Designing an antibody against a bacterial leucyl/phenylalanyl transferase

This site on leucyl/phenylalanyl-tRNA--protein transferase (aat) from Deinococcus radiodurans mixes nonpolar side chains with acids, bases and exposed backbone. A binder has to cover the nonpolar surface while offering partners to the polar groups it takes out of water.

Target sequence: MLAHMPAARTFLQHPDPLTREIAEGYAGGSFLMDNGDGLRWYGVPGRALVPLTEDAGLHVARRMRRELKHFRPSVDLAFDEVIAGCRGHLPGSPERDGEWISDELVEIYQHLHTTGLAHSFEVWQGDELAGGVLGLALGGAFIAESKFHRLTNGSKAALIHLAEHLDRQGFALLDAQIQNPHLATLGVYEVTDKEYRRLLRRALALDVEL

Starting antibody Fv: VH: QVQLQESGPGLVKPSQTLSLTCSFSGFSLSTEGVGVGWIRQPSGKGLEWLAYIYWDDDKSYNPSLKSRLTISKDTSKNQVSLKITSVTAADTAVYFCARDLESDFRGWYEFDYWGQGTLVTVSS VL: DIQMTQSTSSLSASVGDRVTITCRASQGISNYLSWYQQKPGKAVKLLIYAASTLQSGVPSRFSGSGSGTDYTLTISSLQQEDFATYFCQQYYSYPWTFGQGTKLEIK

Here is the predicted structure of the unmutated complex.
Amino acid sequence: MLAHMPAARTFLQHPDPLTREIAEGYAGGSFLMDNGDGLRWYGVPGRALVPLTEDAGLHVARRMRRELKHFRPSVDLAFDEVIAGCRGHLPGSPERDGEWISDELVEIYQHLHTTGLAHSFEVWQGDELAGGVLGLALGGAFIAESKFHRLTNGSKAALIHLAEHLDRQGFALLDAQIQNPHLATLGVYEVTDKEYRRLLRRALALDVEL
Amino acid sequence: QVQLQESGPGLVKPSQTLSLTCSFSGFSLSTEGVGVGWIRQPSGKGLEWLAYIYWDDDKSYNPSLKSRLTISKDTSKNQVSLKITSVTAADTAVYFCARDLESDFRGWYEFDYWGQGTLVTVSS
Amino acid sequence: DIQMTQSTSSLSASVGDRVTITCRASQGISNYLSWYQQKPGKAVKLLIYAASTLQSGVPSRFSGSGSGTDYTLTISSLQQEDFATYFCQQYYSYPWTFGQGTKLEIK
């Protein structure tokens, strides 16, 4: 029972020192990257958040809503493949700018997966892995670390299905860290670092499961 | 071998509609994450972003110009078009198209390939 | 909007010189900055992204540095083909904005 309780307290008090250290950094509002000079903690003054529902501002065009039916979601079925996809290393995936996920960071994600902090969210067309999201589940917050596609719309479908799944599970927060114009078309919005930390503390108090 | 090339009218009279076409090769706008944008440079001034269109037909426009801009794509022809209505002398510029690759939530953004630009002059 | 300022509009230098071009953001941009090279009649080229990462195919004499609001492009030993206009661009916050450019001229 204890091994599948992803409540923030479980990880902040986890017996594994690395899991505790990473959970503490994310609980404080930072995120981890390796931009070629080693692993470092980052923060941004404007944090990008994904609305979980259309009522909250998530924009899903009717065309995309029909396309979503062709993508079957799952959790933790293809963790290593999702990491490889996010790095542009999965056969059939487009080359991409995923260089911030160093070999050292891959080992960290794999370790965090064994302790229950790191997860993959997949979307499939038939037996094909179409896309996915790599992230951390910390209480009622999901920190979406990276995403990829192998099939057209797989990355967008994975993000939308993830938002809807998180809503059904009672999550409060889907964190995309850094805004860009395409995310903005989906209704992704920025909050100040102060507001992010306030929202994060409330999300961390929730006892929900991915 | 990613290449983009702009084409336009060269000279446009005030109040008319300016139409621009970006033709590209070496990539497809049907590929997820791929976008094409328009940037202009008025004489003696800096670069100004105008509009983007993405593989999923989602569009972004510079808010100060939004009411005058229309961007569209023809994926089968590898073309993106921009229209600017009601032009004035302030629209005289070199117009560029460039490729945008959407990445993940922390990917480094850049316009990695640009066209050579096409000069458009608005004059009576 | 985040404003990008290149305080020097024109810079004269000789082949072999070390040249530094600066760019300042109106607020912190967390290294979300690119440098571009523009030559008349030619496609604009991306040189540097993420403030310091060299684009594939760009000569190693180009480098980028900086943090927060202050960023620099350095050419360690200027070559004849490097005479061009250089622009910075932030992509930290929408809308993405450019500096006005620094023209590098032959002395």

All structures and outcomes here are computed, and none is measured in an experiment. Numbering runs sequentially along each chain, without an antibody scheme. Binder residues are marked heavy or light, and unmarked residues belong to the target. Each design is made from, and compared with, the best so far, called the parent.

Design 1. Q: What is the expected binding outcome of heavy p.Leu101Lys with p.Ser103Tyr? A: Probably diminished binding, so the parent stays. The leucine has no steady contact, and the lysine only grazes Glu95. The tyrosine rests against Arg96 and hydrogen-bonds to the Asp97 backbone, but the serine's backbone bond to Lys147 is lost. Either mutation could be responsible.

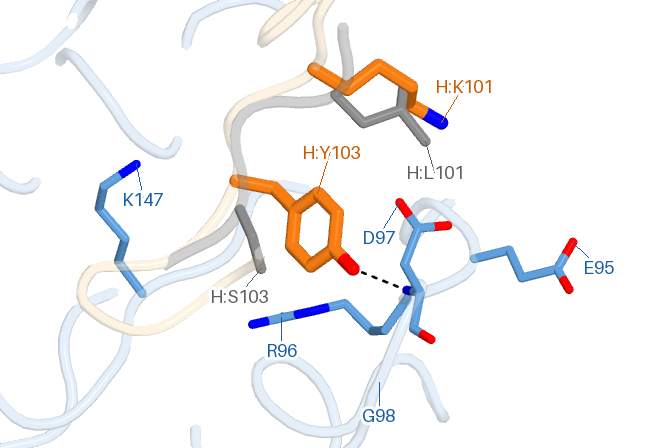
Heavy p.Ser103Tyr and p.Leu101Lys near Glu95, Arg96, Asp97 and Lys147, with old side chains gray, new ones orange and target residues blue. These views use one predicted model apiece and draw its polar contacts as dashes; only those that persist from model to model count as bonds in the text.

Design 2. Q: In which direction, if any, does heavy p.Ser103Trp move binding? A: No real change is predicted, and the parent stays. The tryptophan keeps the backbone bond to Lys147 and adds packing against Pro94, Arg96 and His149, while heavy Phe105 loses touch with Glu145. There seems to be room for a large ring here, but little reward.

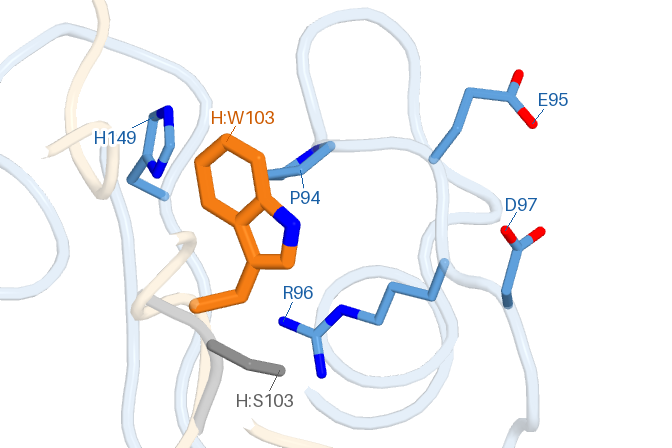
Heavy p.Ser103Trp near Pro94, Arg96 and His149.

Design 3. Q: True or false: heavy p.Glu102Tyr with p.Ser103Tyr makes a weaker binder. A: False; predicted binding barely shifts, and neither is kept. Heavy Tyr102 gives up the glutamate's salt bridge to Lys147 and lies along Asn180, Pro181 and His182. Heavy Tyr103 meets Pro94 and His149. The added packing may offset the lost charge pair.

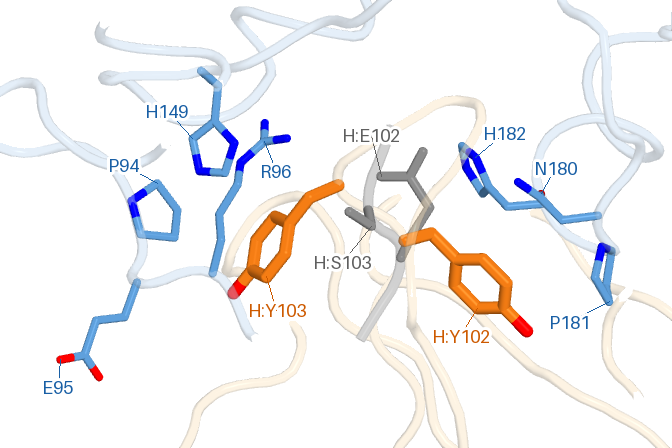
Heavy p.Glu102Tyr and p.Ser103Tyr near Pro94, His149, Asn180, Pro181 and His182.

Design 4. Q: How does heavy p.Ser103Tyr with light p.Thr53Lys and p.Ser93Lys stack up against the parent? A: Slightly ahead in predicted binding, so all three carry forward. Heavy Tyr103 leans on Arg96, which replaces Lys147 as its backbone's hydrogen-bond partner. Light Lys53 bonds to the Glu99 backbone, where threonine has no steady contact. Light Lys93, like the serine, only brushes Glu190. No single mutation can take the credit.

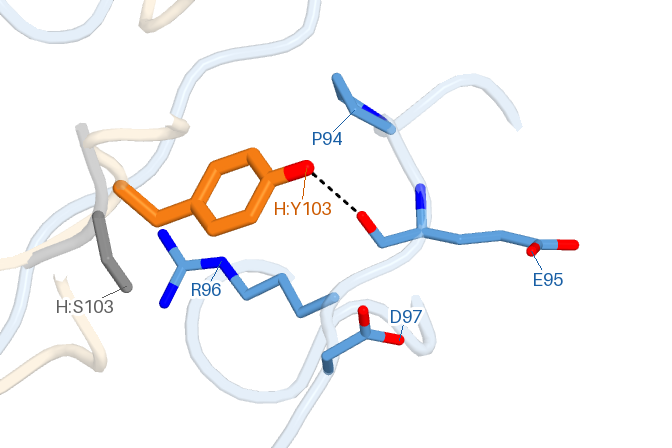
Heavy p.Ser103Tyr near Pro94, Glu95, Arg96 and Asp97.

Design 5. Q: Does heavy p.Phe105Leu with p.Arg106Tyr damage binding? A: It does; predicted binding suffers greatly, and both are dropped. In the parent, heavy Phe105 nestles among Ala144, Leu159, Ala176 and Leu183. Heavy Arg106 lies against Phe31, Met33 and Trp100 and forms a salt bridge with Glu145. The variant cannot be placed reliably, but leucine plausibly underfills the pocket, and tyrosine lacks the charge to pair with Glu145.

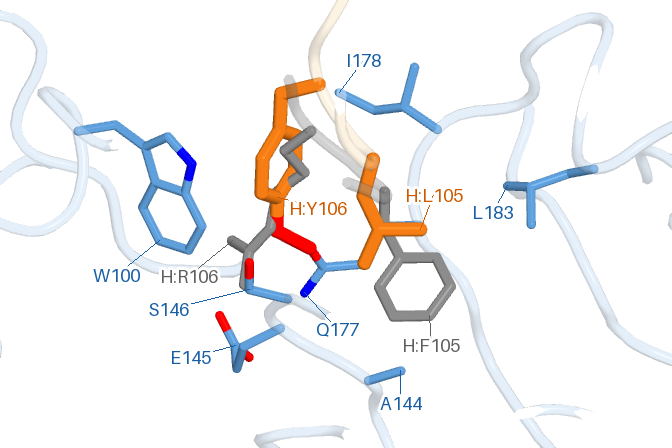
Heavy p.Arg106Tyr and p.Phe105Leu with Trp100, Ala144, Glu145, Gln177 and Leu183.

Design 6. Q: Is heavy p.Tyr109Arg with light p.Lys53Thr affinity-enhancing, affinity-reducing or neutral? A: Slightly affinity-reducing in the prediction, so the parent stays. Heavy Arg109 trades the tyrosine's contact with Asn180 for a salt bridge to Asp97, while light Thr53 loses the bond to the Glu99 backbone. The salt bridge from heavy Glu102 to Lys147 also disappears. The new charge pair apparently fails to cover the losses.

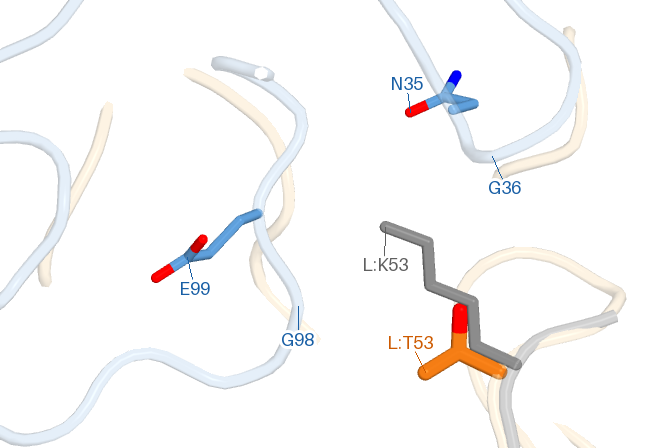
Light p.Lys53Thr near Asn35, Gly98 and Glu99.

Design 7. Q: What is the expected binding outcome of heavy p.Glu32Gln with p.Tyr103Glu? A: Diminished binding, and neither is kept. Heavy Glu32 hydrogen-bonds to the backbone from Asn153 through Lys156, at the start of a helix, where exposed amide groups generally welcome a negative charge. Glutamine bonds to His149 but holds that backbone only at Asn153. Heavy Glu103 leaves Arg96 for Lys147, His149 and Ser155. Losing the helix cap is a plausible cause, though it is not isolated.

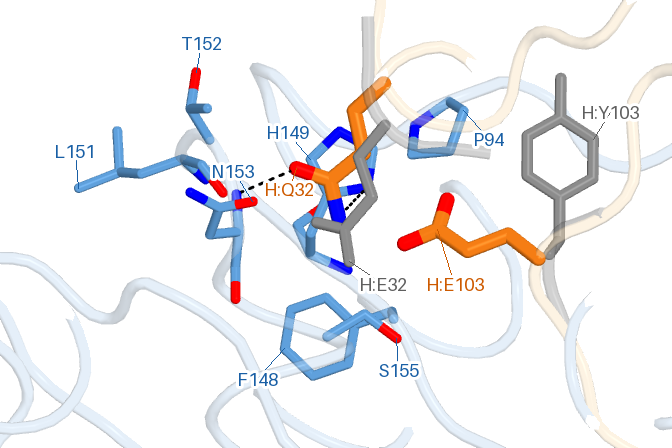
Heavy p.Glu32Gln and p.Tyr103Glu near His149, Thr152, Asn153 and Ser155.

Design 8. Q: In which direction, if any, does heavy p.Glu110Tyr with light p.Ala50Lys move binding? A: Upward: predicted binding improves, and this becomes the parent. The tyrosine removes a negative charge close to Asp97 while scarcely touching it. Light Lys50 reaches Asn35 and hydrogen-bonds to it, which alanine's methyl group cannot do, although light Lys53 loses its bond to Glu99. Less repulsion, the new bond or both may explain the gain.

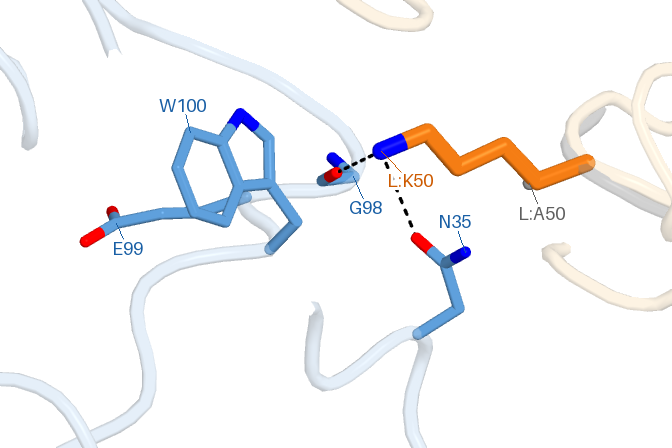
Light p.Ala50Lys near Asn35, Gly98, Glu99 and Trp100.

Design 9. Q: True or false: heavy p.Trp108Tyr with p.Tyr110Glu makes a weaker binder. A: True; it is predicted to be far weaker, and the parent stays. Heavy Trp108 covers Asp97 and Gly98, whereas the smaller tyrosine meets only Asp97, adding a hydrogen bond. Heavy Glu110 makes no steady contact, and heavy Tyr52 and heavy Tyr54 come away from Pro181. These modest shifts do not fully explain so large a drop.

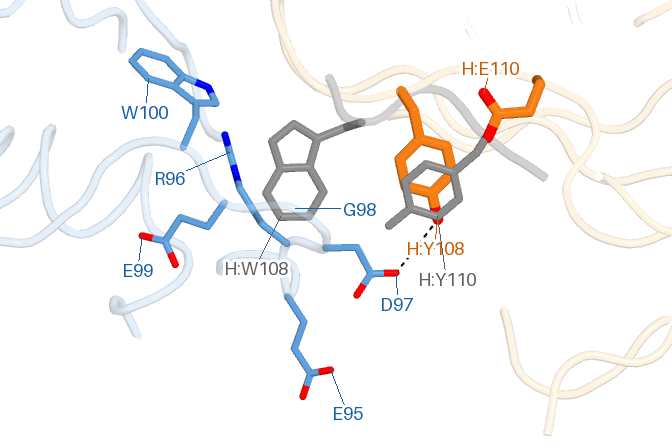
Heavy p.Trp108Tyr and p.Tyr110Glu near Arg96, Asp97, Gly98 and Glu99.

Design 10. Q: How do heavy p.Gly107Tyr, p.Tyr109Pro and p.Tyr110Glu together stack up against the parent? A: Probably behind it in predicted binding, so none is kept. None of the new residues holds a target contact. The packing of heavy Tyr109 against Asn180 goes, heavy Tyr103 leaves Pro94 and His149, and heavy Trp108 leaves Asp97. Replacing a flexible glycine while adding a rigid proline may reshape the loop.

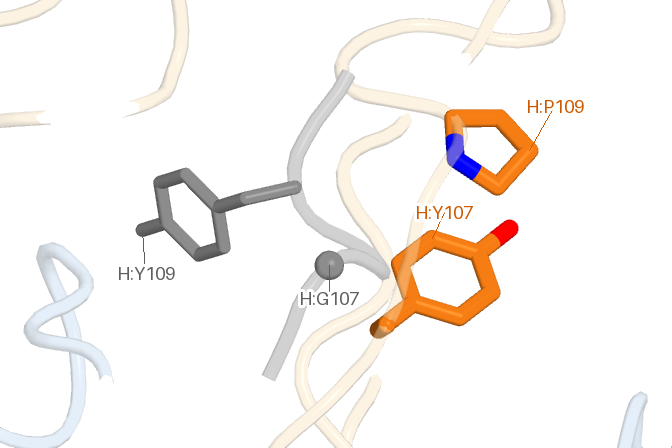
Heavy p.Tyr109Pro and p.Gly107Tyr, with the parent overlaid on the new pose and no target residue near enough to draw.

Design 11. Q: Do light p.Lys50Arg, p.Tyr94Trp and p.Trp96Tyr together damage binding? A: They don't; predicted binding is stable, and the parent stays. Light Arg50 exchanges Asn35 for salt bridges with Asp97 and Glu99. Light Trp94 keeps Pro181 but loses Gln179, and light Tyr96 only skims Asn180 and Pro181, where the tryptophan packs. Better charge pairing may be cancelled by looser packing.

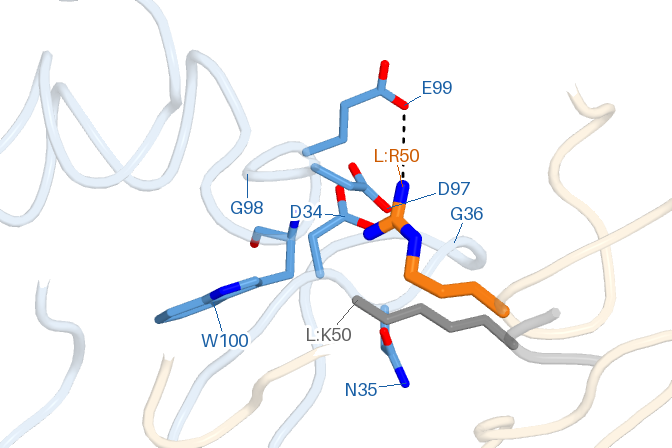
Light p.Lys50Arg near Asn35, Asp97 and Glu99.

Design 12. Q: Is heavy p.Asp58Glu with light p.Trp96Tyr affinity-enhancing, affinity-reducing or neutral? A: Affinity-enhancing as modelled, and both carry forward. The longer acid keeps the salt bridge to Lys156 and moves its hydrogen bond from Thr185 to His59. Light Tyr96 sits against Asn180 and Pro181 much as the tryptophan does. Reaching His59 may help, but neither mutation is tested alone.

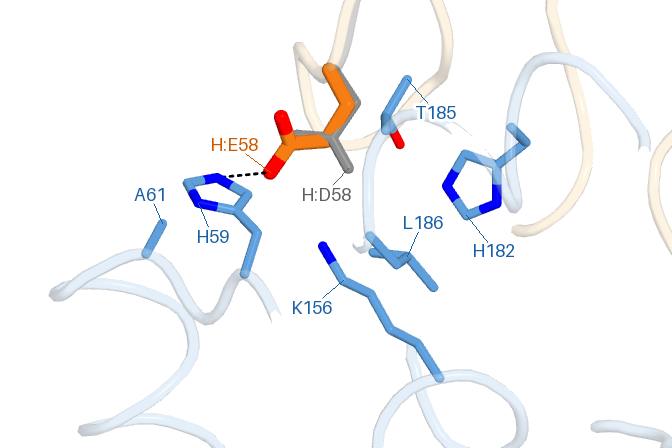
Heavy p.Asp58Glu near His59, Lys156 and Thr185.

Design 13. Q: What is the expected binding outcome of heavy p.Glu32Gln, p.Tyr54Leu, p.Tyr103His, p.Asp104Gln and p.Arg106Leu together? A: Greatly diminished binding, and the parent stays. No dependable pose emerges, so only the parent's contacts offer clues. The mutations neutralize the helix cap, the acid paired with Arg96 and the base paired with Glu145. They also replace tyrosines resting on Pro181 and Pro94. Several of these losses may add up.

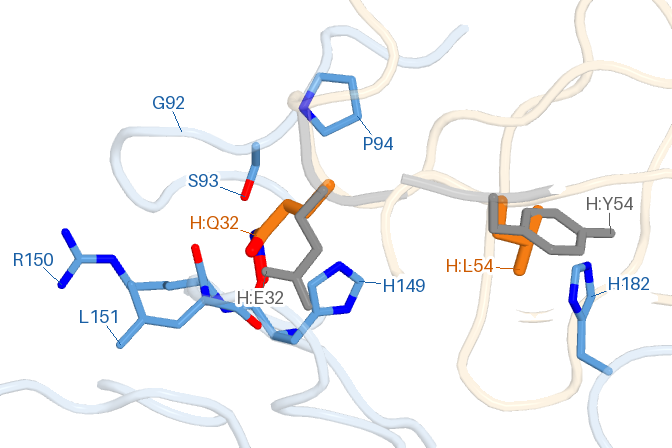
Heavy p.Glu32Gln and p.Tyr54Leu with Pro94, His149 and His182, the parent overlaid on the new pose.

Design 14. Q: In which direction, if any, do heavy p.Glu32His, p.Glu102Ile, p.Asp104Tyr, p.Arg106Trp and p.Trp108Asn move binding? A: Downward: predicted binding deteriorates sharply, and all are dropped. The pose is again uncertain. Bulky rings replace the charged partners of Arg96 and Glu145. Also gone are the helix-capping acid, the glutamate bonded to Asn180 and the tryptophan against Arg96 and Asp97. Bulk seems a poor substitute for matched polar contacts.

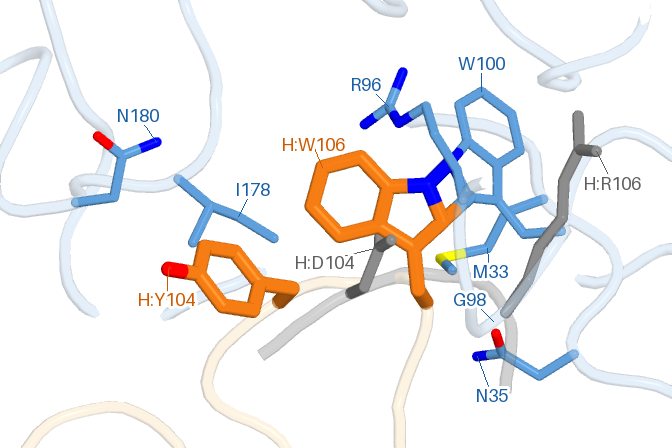
Heavy p.Arg106Trp and p.Asp104Tyr with Met33, Arg96, Trp100 and Ile178, the parent overlaid on the new pose.

Design 15. Q: True or false: heavy p.Glu58Asp, p.Tyr109Pro and p.Tyr110Glu with light p.Tyr94Trp and p.Tyr96Arg make a weaker binder. A: False; it is predicted to be stronger, and all five are kept. Heavy Asp58 retains Lys156 and bonds to Thr185 instead of His59. Light Trp94 still covers Gln179 and Pro181, and its backbone now bonds to Glu190. Elsewhere, light Tyr92 gains packing against Ile178. Yet heavy Pro109 gives up Ile178 and Asn180, heavy Glu110 has no steady contact, and light Arg96 only skims the surface its predecessor covers. The contacts explain the gain only in part.

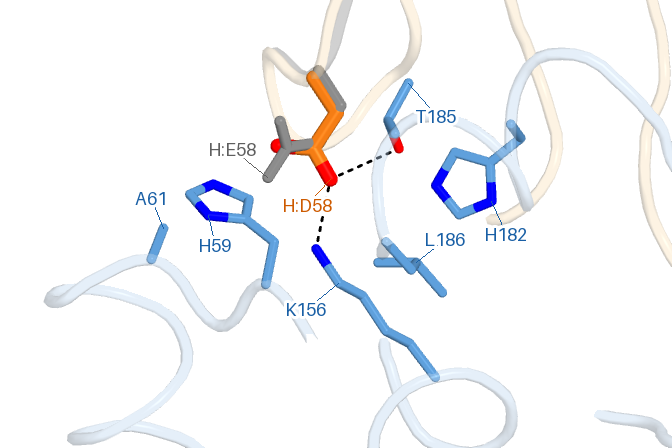
Heavy p.Glu58Asp near His59, Lys156 and Thr185.

Design 15 is the best overall and is predicted to bind far better than the start. It carries heavy p.Ser103Tyr and p.Tyr109Pro, with light p.Ala50Lys, p.Thr53Lys, p.Ser93Lys, p.Tyr94Trp and p.Trp96Arg.

Final sequence: VH: QVQLQESGPGLVKPSQTLSLTCSFSGFSLSTEGVGVGWIRQPSGKGLEWLAYIYWDDDKSYNPSLKSRLTISKDTSKNQVSLKITSVTAADTAVYFCARDLEYDFRGWPEFDYWGQGTLVTVSS VL: DIQMTQSTSSLSASVGDRVTITCRASQGISNYLSWYQQKPGKAVKLLIYKASKLQSGVPSRFSGSGSGTDYTLTISSLQQEDFATYFCQQYYKWPRTFGQGTKLEIK

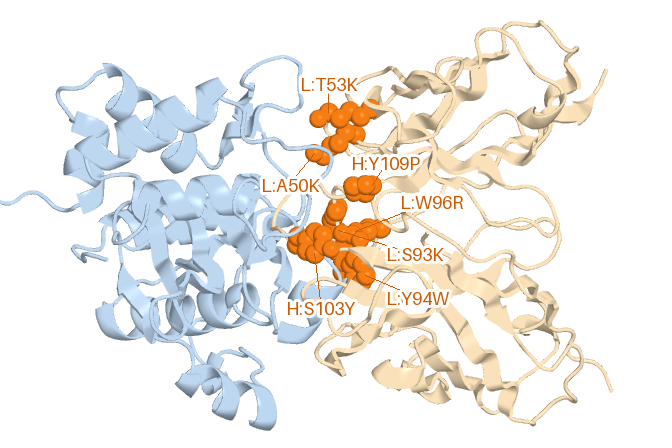
The whole final complex, with the target pale blue, the binder pale orange and side chains that differ from the start as orange spheres.

What does this target want from a binder? The predictions favor keeping the heavy chain's core contacts. Heavy Phe105 fills a largely nonpolar pocket, heavy Arg106 pairs with Glu145, and heavy Trp108 lays a broad ring against Arg96 and Asp97. Acids suit heavy 32 at the helix start, heavy 104 beside Arg96, and heavy 56 and 58 beside Lys156. This support comes from contacts and combined mutations, since none of these positions is changed alone.

Around that core, the predictions favor aromatic rings against Pro181, from heavy 52, heavy 54 and light 94. They also favor lysines at light 50 and 53 near Asn35, and at light 93, which pairs with Glu190 in the final model. Heavy 103 tolerates large rings, while heavy Pro109 and heavy Glu110 appear in both gains and losses and seem to depend on context. The changes to avoid are those that replace heavy Glu32 or disturb heavy 104 to 108, as every such design here is predicted, with varying certainty, to bind less well.